User: The target is a reverse transcriptase domain-containing protein from Tetrapoda.

Target sequence: MLHMPSLDITTSTESPNEAASTGRRKAREFNFEKWNARITDLRKQVEELFEIKYAQAIKAKGPVSVPYPLFQSHVEDLYVEGLPEGIPFRRPSTYGIPRLERILLAKERIRFVIKK

Starting antibody Fv, numbered sequentially along each chain: VH: QVQLQESGPGLVKPSETLSLTCTVSGGSIDLISYSWGWIRQPPGKGLEWIGSIFHGGYTLYNPSLKSRVTISVDTSKNQFSLKMNSMTAADTAVYYCARSPNYGFNDGPDNEDEEQPYWGQGTLVTVSS VL: QSALTQPPSVSGAPGQRVAISCTGSSANIGPIYNVHWYQQLPRTAPKLLIYGSDLRASGVPDRFSGSQSGTSASLVITGLQPEDEADYFCQSDLNGGAEAVFGTGTKVTVL

In silico complex, binder last:
Amino acid sequence: MLHMPSLDITTSTESPNEAASTGRRKAREFNFEKWNARITDLRKQVEELFEIKYAQAIKAKGPVSVPYPLFQSHVEDLYVEGLPEGIPFRRPSTYGIPRLERILLAKERIRFVIKK
Amino acid sequence: QVQLQESGPGLVKPSETLSLTCTVSGGSIDLISYSWGWIRQPPGKGLEWIGSIFHGGYTLYNPSLKSRVTISVDTSKNQFSLKMNSMTAADTAVYYCARSPNYGFNDGPDNEDEEQPYWGQGTLVTVSS
Amino acid sequence: QSALTQPPSVSGAPGQRVAISCTGSSANIGPIYNVHWYQQLPRTAPKLLIYGSDLRASGVPDRFSGSQSGTSASLVITGLQPEDEADYFCQSDLNGGAEAVFGTGTKVTVL
């Protein structure tokens, strides 16, 4: 069973030739450009949030990239607290808009935990 | 489980138009979560993305091919198609159709099948006079 | 033609570690872009190994791992097995997955 996204993007950006080939109604069609701009912006915001929180956890003074593979392979010692229920910790580029928005709403609760 | 199957002619004459169809089973083509693409591979060479069609009929094409490529969808038959004009010998390749997840629409920790691309088996198209 | 750059070949003995690089630019590899990795055996369709830059596809052994840093991505195979001899290619995932840029491909040889 497939899960449908909750986004409502209804404007068409297709050229006349492409629209003719699809045969779909123009009004309320998916607006790819608006969707792409929104998700790109949100992914940047969440990536920055994670970098800031990670830097705090390792007591770094500047921007620090999150070593995501380590968080995939060392879950007992490296993990993230405060993510909204049901959201696994992953690269923000793998999240959709609903997850990205929920993470940003919870930003003050997010903490990186590095044991040992 | 989604399955994709390419169909169309295996031989095309130079300057003519290639027309391929991908039939999708085990899942609907009319879903915002996916884009539906065509990729080709000349024998012994690498992979080249041709173009994709997204929910609502939005299309993107490889800039080097876009002047002669059209991708369309027929939701009533659960199929999408490739037309490529002005074929030359350089267009001889295995042509694949594929479903690519739009990671932006994954709303939960659920179904890994929704997070993975799926490819058809491929069909060889030879351009020869 | 903006293919991602991979070494043409790498090799290793059984049990060894090999790494395959995938080099792009800020326009196709970075924090907002995904990189996927495929294994291709002769005369077969590509098989997904890694998606989202570092997530293993279903059924892929954990000796395969992916990572991304800066404008490059990497596939690492540890415990190299004879059946790992194949072509490997990366793909960046643009515009929410609607657009793909493929790597030049790497042949892995098991000695």

Expert: None of these binders has been made or tested, so every structure and outcome here is a prediction.

User: What does heavy N106->L do?

Expert: It makes little difference, and the starting design remains the running best. In CDR-H3, the asparagine only grazes target G96, and the leucine finds no lasting partner. The pose shifts and heavy D110 gains a salt bridge to target R90, with no net benefit.

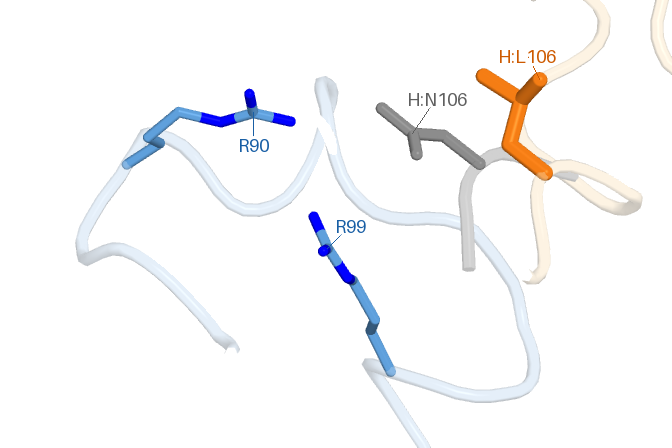
Heavy N106->L with target R90 and R99, showing the old side chain in gray, the new one in orange and target residues in blue. Dashes in these pictures mark polar contacts in a single prediction; only those that persist from model to model count as bonds in the text.

User: What about light Y33->P?

Expert: The modelled interface deteriorates, so the tyrosine stays. This CDR-L1 residue goes from brushing target R91 and S93 to packing against the first and making a backbone hydrogen bond to the second. But the pose moves: light N34 loses its hydrogen bonds to target S93, and heavy F54 leaves target F30. Those losses may outweigh the gains, which include new CDR-L2 contacts.

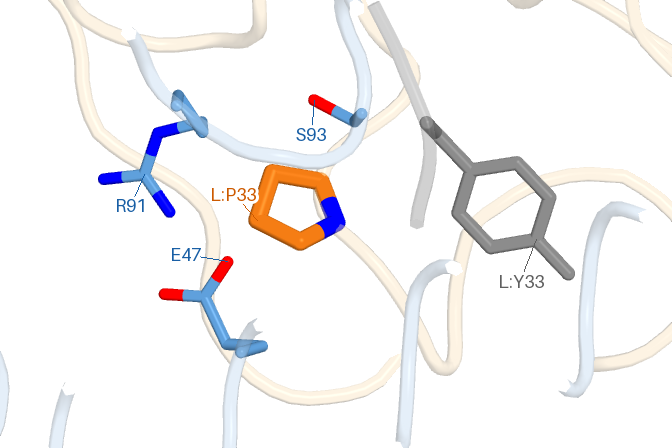
Light Y33->P with target E47, R91 and S93.

User: How does heavy D110->E fare?

Expert: It is expected to help, and this design becomes the running best. The CDR-H3 aspartate skims target R99, while the longer glutamate holds no steady contact. The pose shifts and heavy F105 reaches target L7, so the benefit may be indirect; the glutamate's own contacts don't explain it.

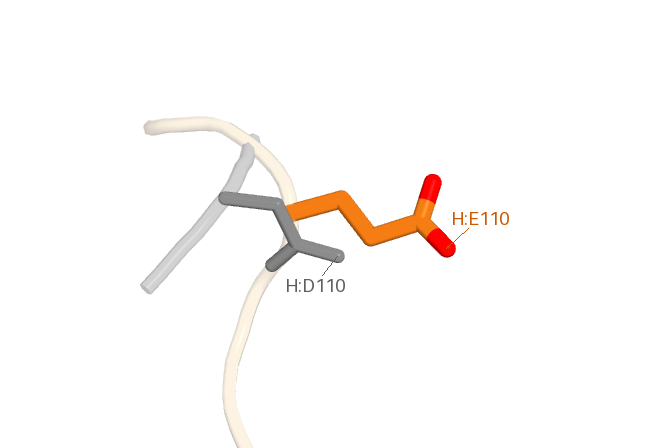
Heavy D110->E, with the old binder laid onto the new pose and no target residue close enough to draw.

User: And heavy Y58->F?

Expert: The modelled interface deteriorates sharply, and the mutation is dropped. The CDR-H2 tyrosine rests against target F32, but with phenylalanine the antibody cannot be placed reliably. Only a hydroxyl is removed, so polarity may matter here, although the old contact doesn't account for so large an effect.

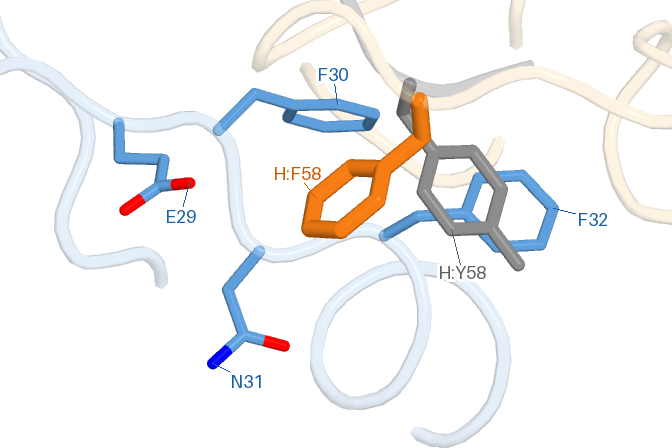
Heavy Y58->F laid onto the earlier pose, with target E29, F30, N31 and F32.

User: What happens with heavy F105->I + D107->I + G108->Q?

Expert: Together they are expected to hurt badly, so the running best stands. Beforehand, heavy F105 lies against target L7, F30 and W35, heavy D107 meets target P98, and heavy G108 grazes target R99. Afterwards no dependable pose emerges. CDR-H3 loses a ring, a charge and a flexible glycine at once, and this design cannot separate their effects.

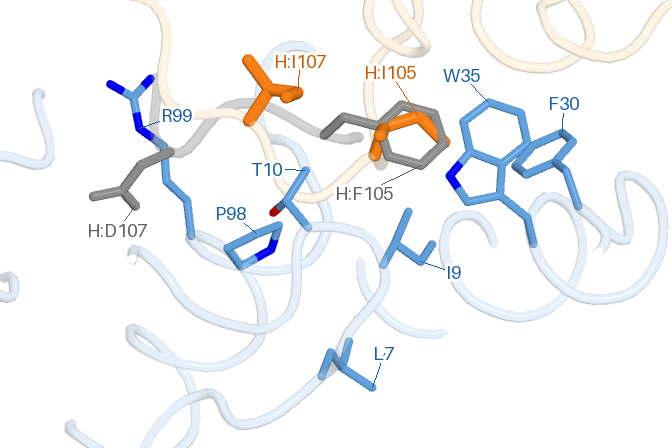
Heavy F105->I + D107->I, with target residues including L7, F30, W35, P98 and R99.

User: What comes of heavy D30->W?

Expert: The modelled interface is far poorer, and the aspartate is kept. It sits in CDR-H1, just within reach of target T13 and E14, while the tryptophan design has no trustworthy pose. A bulky ring may fit poorly at this edge, but such faint contacts leave the cause unclear.

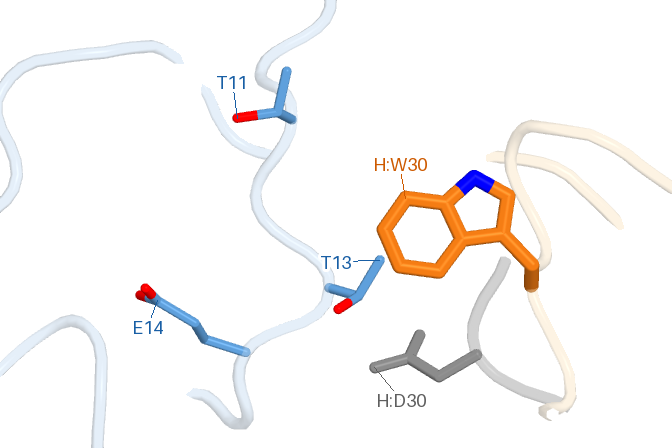
Heavy D30->W laid onto the earlier pose, with target T11, T13 and E14.

User: How about light N34->Y?

Expert: It is expected to hurt a great deal and is not carried forward. This CDR-L1 asparagine nestles against target S93 and hydrogen-bonds to both its side chain and its backbone. With tyrosine, the antibody's placement becomes uncertain. A long aromatic side chain probably cannot reproduce the small amide's close polar fit.

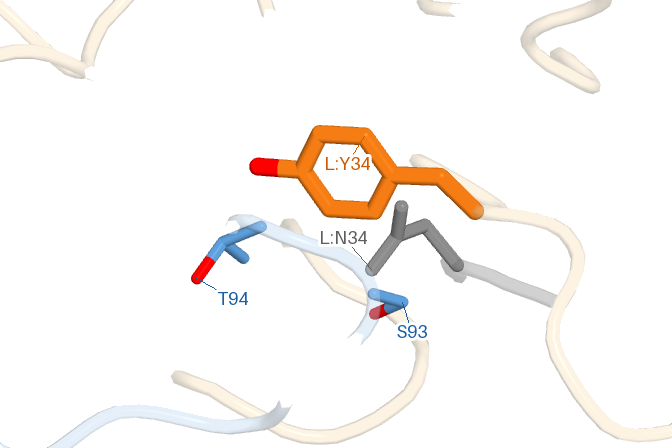
Light N34->Y with target S93 and T94.

User: What does heavy G104->F do?

Expert: The modelled interface improves greatly, giving a new running best. The CDR-H3 glycine only skims target W35, I39, G96, I97 and P98. Phenylalanine packs against target F30, F32, W35, N36 and I39, apparently filling a largely hydrophobic hollow that glycine leaves empty.

The pose also adjusts. Heavy Y103 gains contact with target G96 and a backbone hydrogen bond with target I97, and light D54 forms a salt bridge to target R91. In exchange, heavy Y58, light P31 and light S53 stop packing against target F32, E47 and R91, respectively.

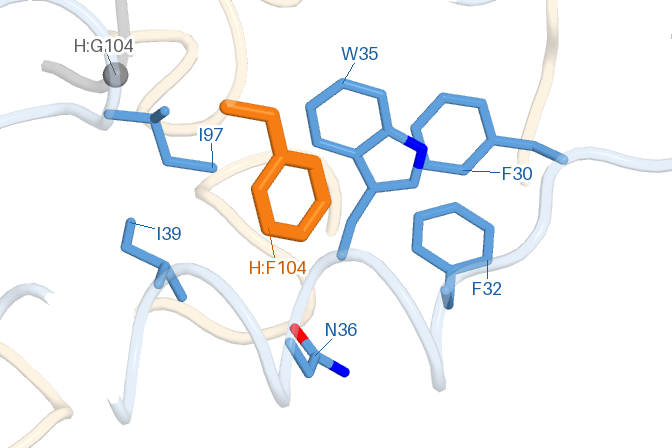
Heavy G104->F, with the old binder laid onto the new pose, among target F30, F32, W35, N36, I39 and I97.

User: And heavy Y58->H + heavy N106->L + light L55->S?

Expert: The combination is expected to help, and all three enter the running best. Heavy Y58, by now against target E29 and F30, becomes a histidine that keeps the F30 contact. Heavy N106 grazes target P98, while leucine also brushes target T94, G96 and I97. In CDR-L2, light L55 trades packing against target Q72 and R90 for a serine hydrogen bond to Q72, and light D54 gains contact with target P69. A small hydroxyl plausibly suits that polar patch, but no single mutation can take the credit.

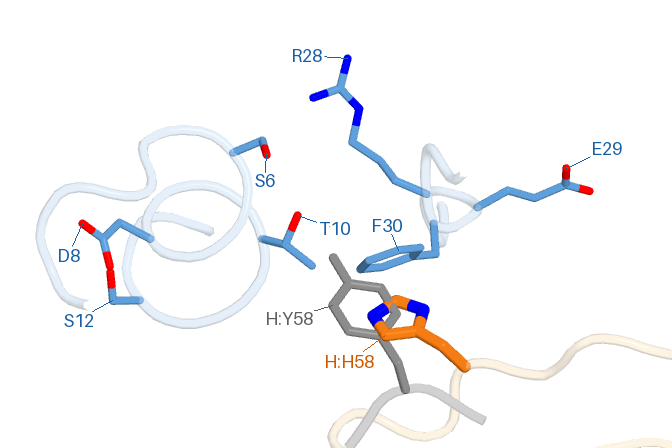
Heavy Y58->H, with target residues including R28, E29 and F30.

User: What about heavy F104->Y?

Expert: The modelled interface deteriorates, so phenylalanine stays. Tyrosine keeps the same neighbours, reaches target I97 and hydrogen-bonds to target N36, while light G52 gains a backbone hydrogen bond to target R91. These gains don't explain the result. Perhaps burying a hydroxyl in this hydrophobic hollow costs more than its bond repays.

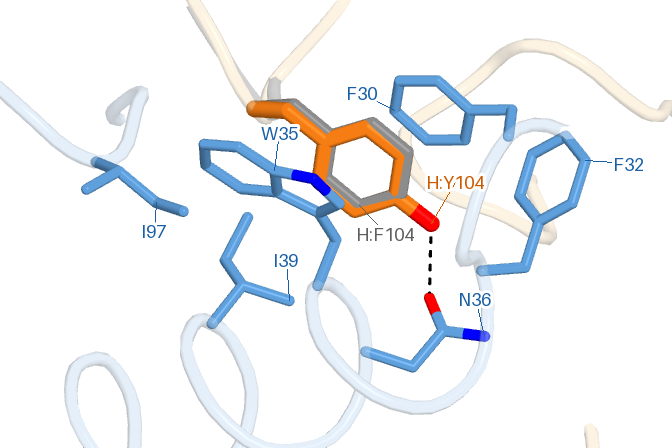
Heavy F104->Y, with the old binder laid onto the new pose, among target F30, F32, W35, N36, I39 and I97.

User: How does light Y33->F + G52->V + D54->R turn out?

Expert: This set is expected to hurt severely and is discarded. In the running best, light Y33 grazes target S93, light G52 skims target R91 and T94, and light D54 meets target P69 and pairs with target R91. The new design has no reliable pose. Replacing that salt bridge with facing positive charges is a plausible cause, though the other mutations may contribute.

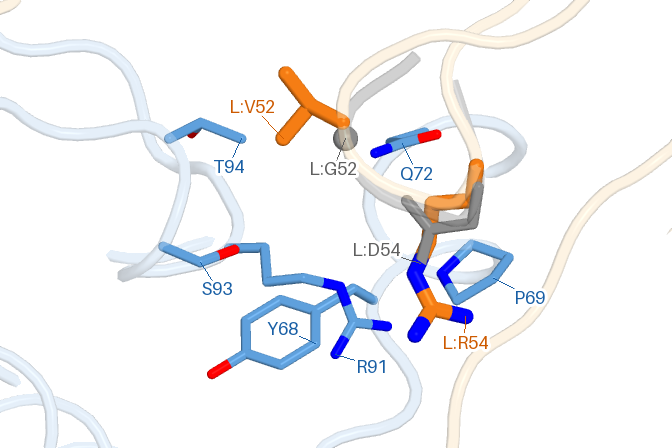
Light D54->R + G52->V laid onto the earlier pose, with target residues including P69, R91, S93 and T94.

User: What is the effect of heavy L106->Y?

Expert: It is expected to hurt, and leucine is retained. Leucine lightly touches target T94, G96, I97 and P98, whereas tyrosine brushes only G96 and P98. Heavy E115 also loses its packing against target R90. The larger ring may sit less comfortably along this stretch.

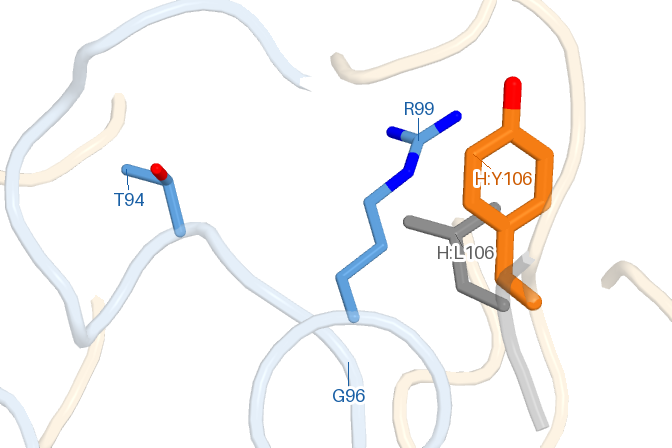
Heavy L106->Y with target T94, G96 and R99.

User: And light S53->T?

Expert: The modelled interface holds about level, leaving the running best unchanged. Threonine adds a methyl group in CDR-L2, and a glancing touch on target R91 becomes real packing. Heavy F105 also picks up target I9, but neither contact brings a clear advantage.

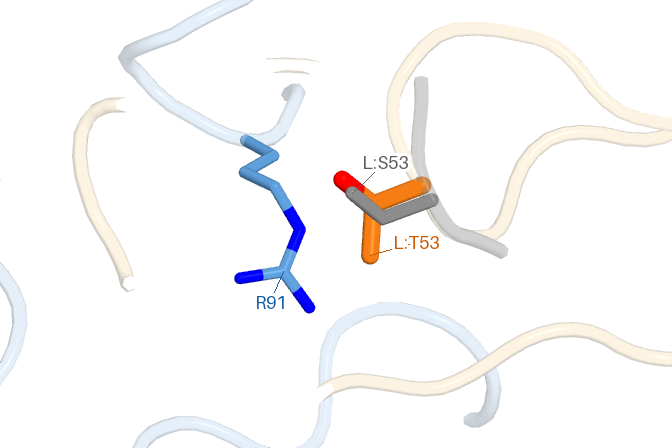
Light S53->T with target R91.

User: What happens with heavy E110->D?

Expert: Essentially no change is predicted, so glutamate stays. Here the glutamate grazes target R99, and the restored aspartate has no stable partner. Glutamate's earlier advantage therefore seems to depend on the surrounding sequence or pose.

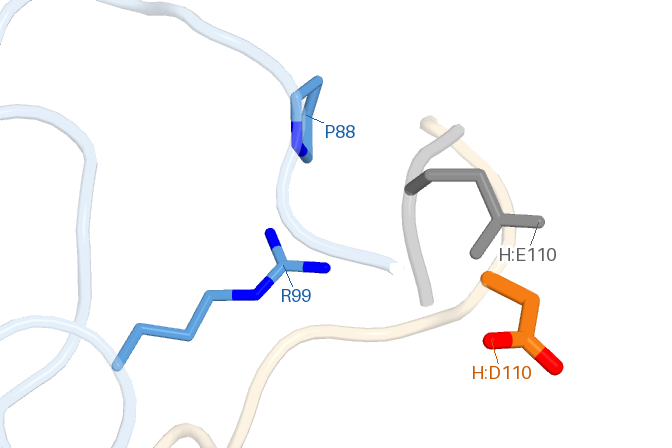
Heavy E110->D with target P88 and R99.

User: What about heavy F105->I alone?

Expert: The modelled interface deteriorates steeply, and the mutation is rejected. Phenylalanine lies against target F30 and W35, while isoleucine reaches only target L7. Heavy E115 loses its packing against target R90 too. Hydrophobicity alone seems insufficient, with a flat ring better matched to the target's aromatic residues. This loss could also contribute to the outcome of the earlier design containing it.

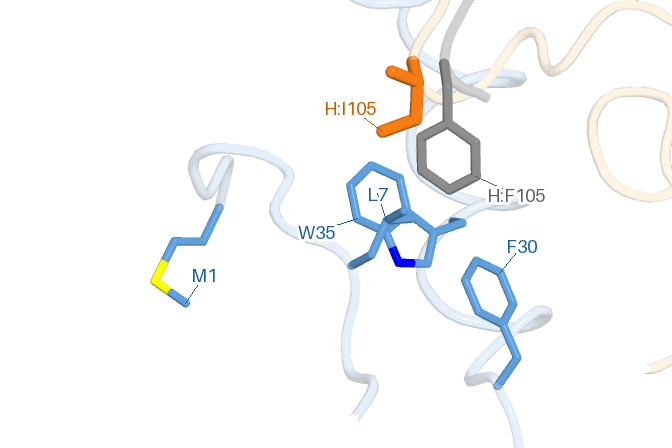
Heavy F105->I with target M1, L7, F30 and W35.

User: How does heavy T59->N do?

Expert: It is expected to hurt, so threonine remains. That CDR-H2 residue skims target F32, and asparagine makes no steady contact. Elsewhere, heavy H58 gains a hydrogen bond to the backbone of target R28, heavy Y103 meets target Y95, and light A98 meets target F32. The contacts offer no clear reason for the decline.

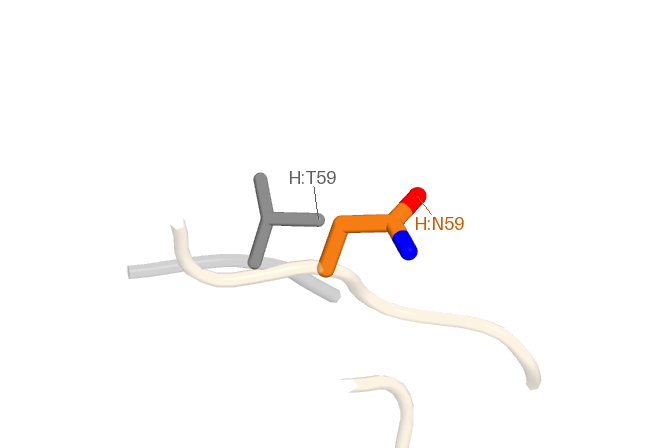
Heavy T59->N, with no target residue near enough to draw.

User: And heavy Y103->P + L106->K + E110->S?

Expert: The modelled interface becomes much worse, and the running best stands. Heavy Y103 packs against target T94 and G96 and shares a backbone hydrogen bond with target I97, while heavy L106 and E110 touch the target only lightly. The mutated antibody finds no convincing pose. Proline removes both the ring and a backbone NH, which could disrupt that pairing, but the accompanying charge changes may matter too.

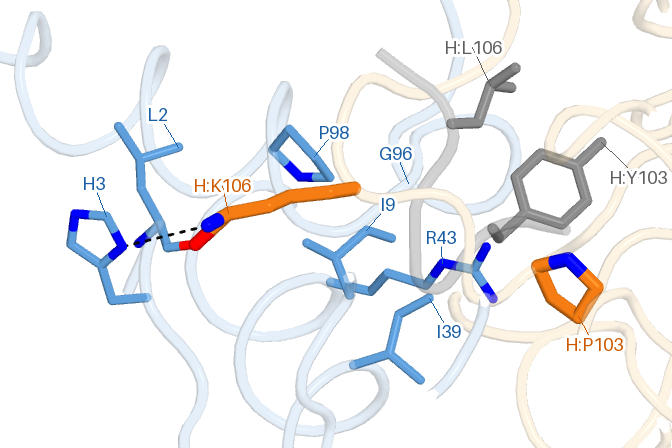
Heavy Y103->P + L106->K, with target residues including I39, R43, G96 and P98.

User: Which design is best overall?

Expert: It carries heavy Y58->H + heavy G104->F + heavy N106->L + heavy D110->E + light L55->S. Its interface is confidently modelled and is predicted to be far better than the starting one.

Final sequence: VH: QVQLQESGPGLVKPSETLSLTCTVSGGSIDLISYSWGWIRQPPGKGLEWIGSIFHGGHTLYNPSLKSRVTISVDTSKNQFSLKMNSMTAADTAVYYCARSPNYFFLDGPENEDEEQPYWGQGTLVTVSS VL: QSALTQPPSVSGAPGQRVAISCTGSSANIGPIYNVHWYQQLPRTAPKLLIYGSDSRASGVPDRFSGSQSGTSASLVITGLQPEDEADYFCQSDLNGGAEAVFGTGTKVTVL

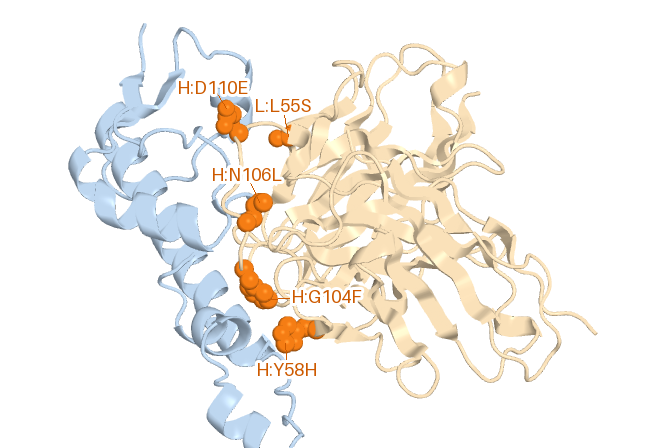
The whole final complex, with the target pale blue, the binder pale orange and side chains that differ from the start as orange spheres.

User: What does this target want from a binder?

Expert: Above all, the predictions favor aromatic packing on the patch around target F30, F32, W35 and I39. Phenylalanine is preferred over glycine or tyrosine at heavy 104, and over isoleucine at heavy 105. Heavy F54, H58 and L60 flank that patch, while heavy Y103 pairs its backbone with target I97.

Around this core, they favor compact polar side chains and acids facing arginines: light N34 at target S93, light S55 at target Q72, light D54 at target R91, and heavy D107 and E115 at target R102 and R90. Of these, only light N34 has the support of a mutation made alone.

They disfavor bulky rings at heavy 30, heavy 106 and light 34, as well as phenylalanine at heavy 58, asparagine at heavy 59 and proline at light 33. Proline at heavy 103 and charge reversal at light 54 are suspect, though seen only in combinations. Extra contacts alone are a poor guide, since several designs gain them while the modelled interface deteriorates.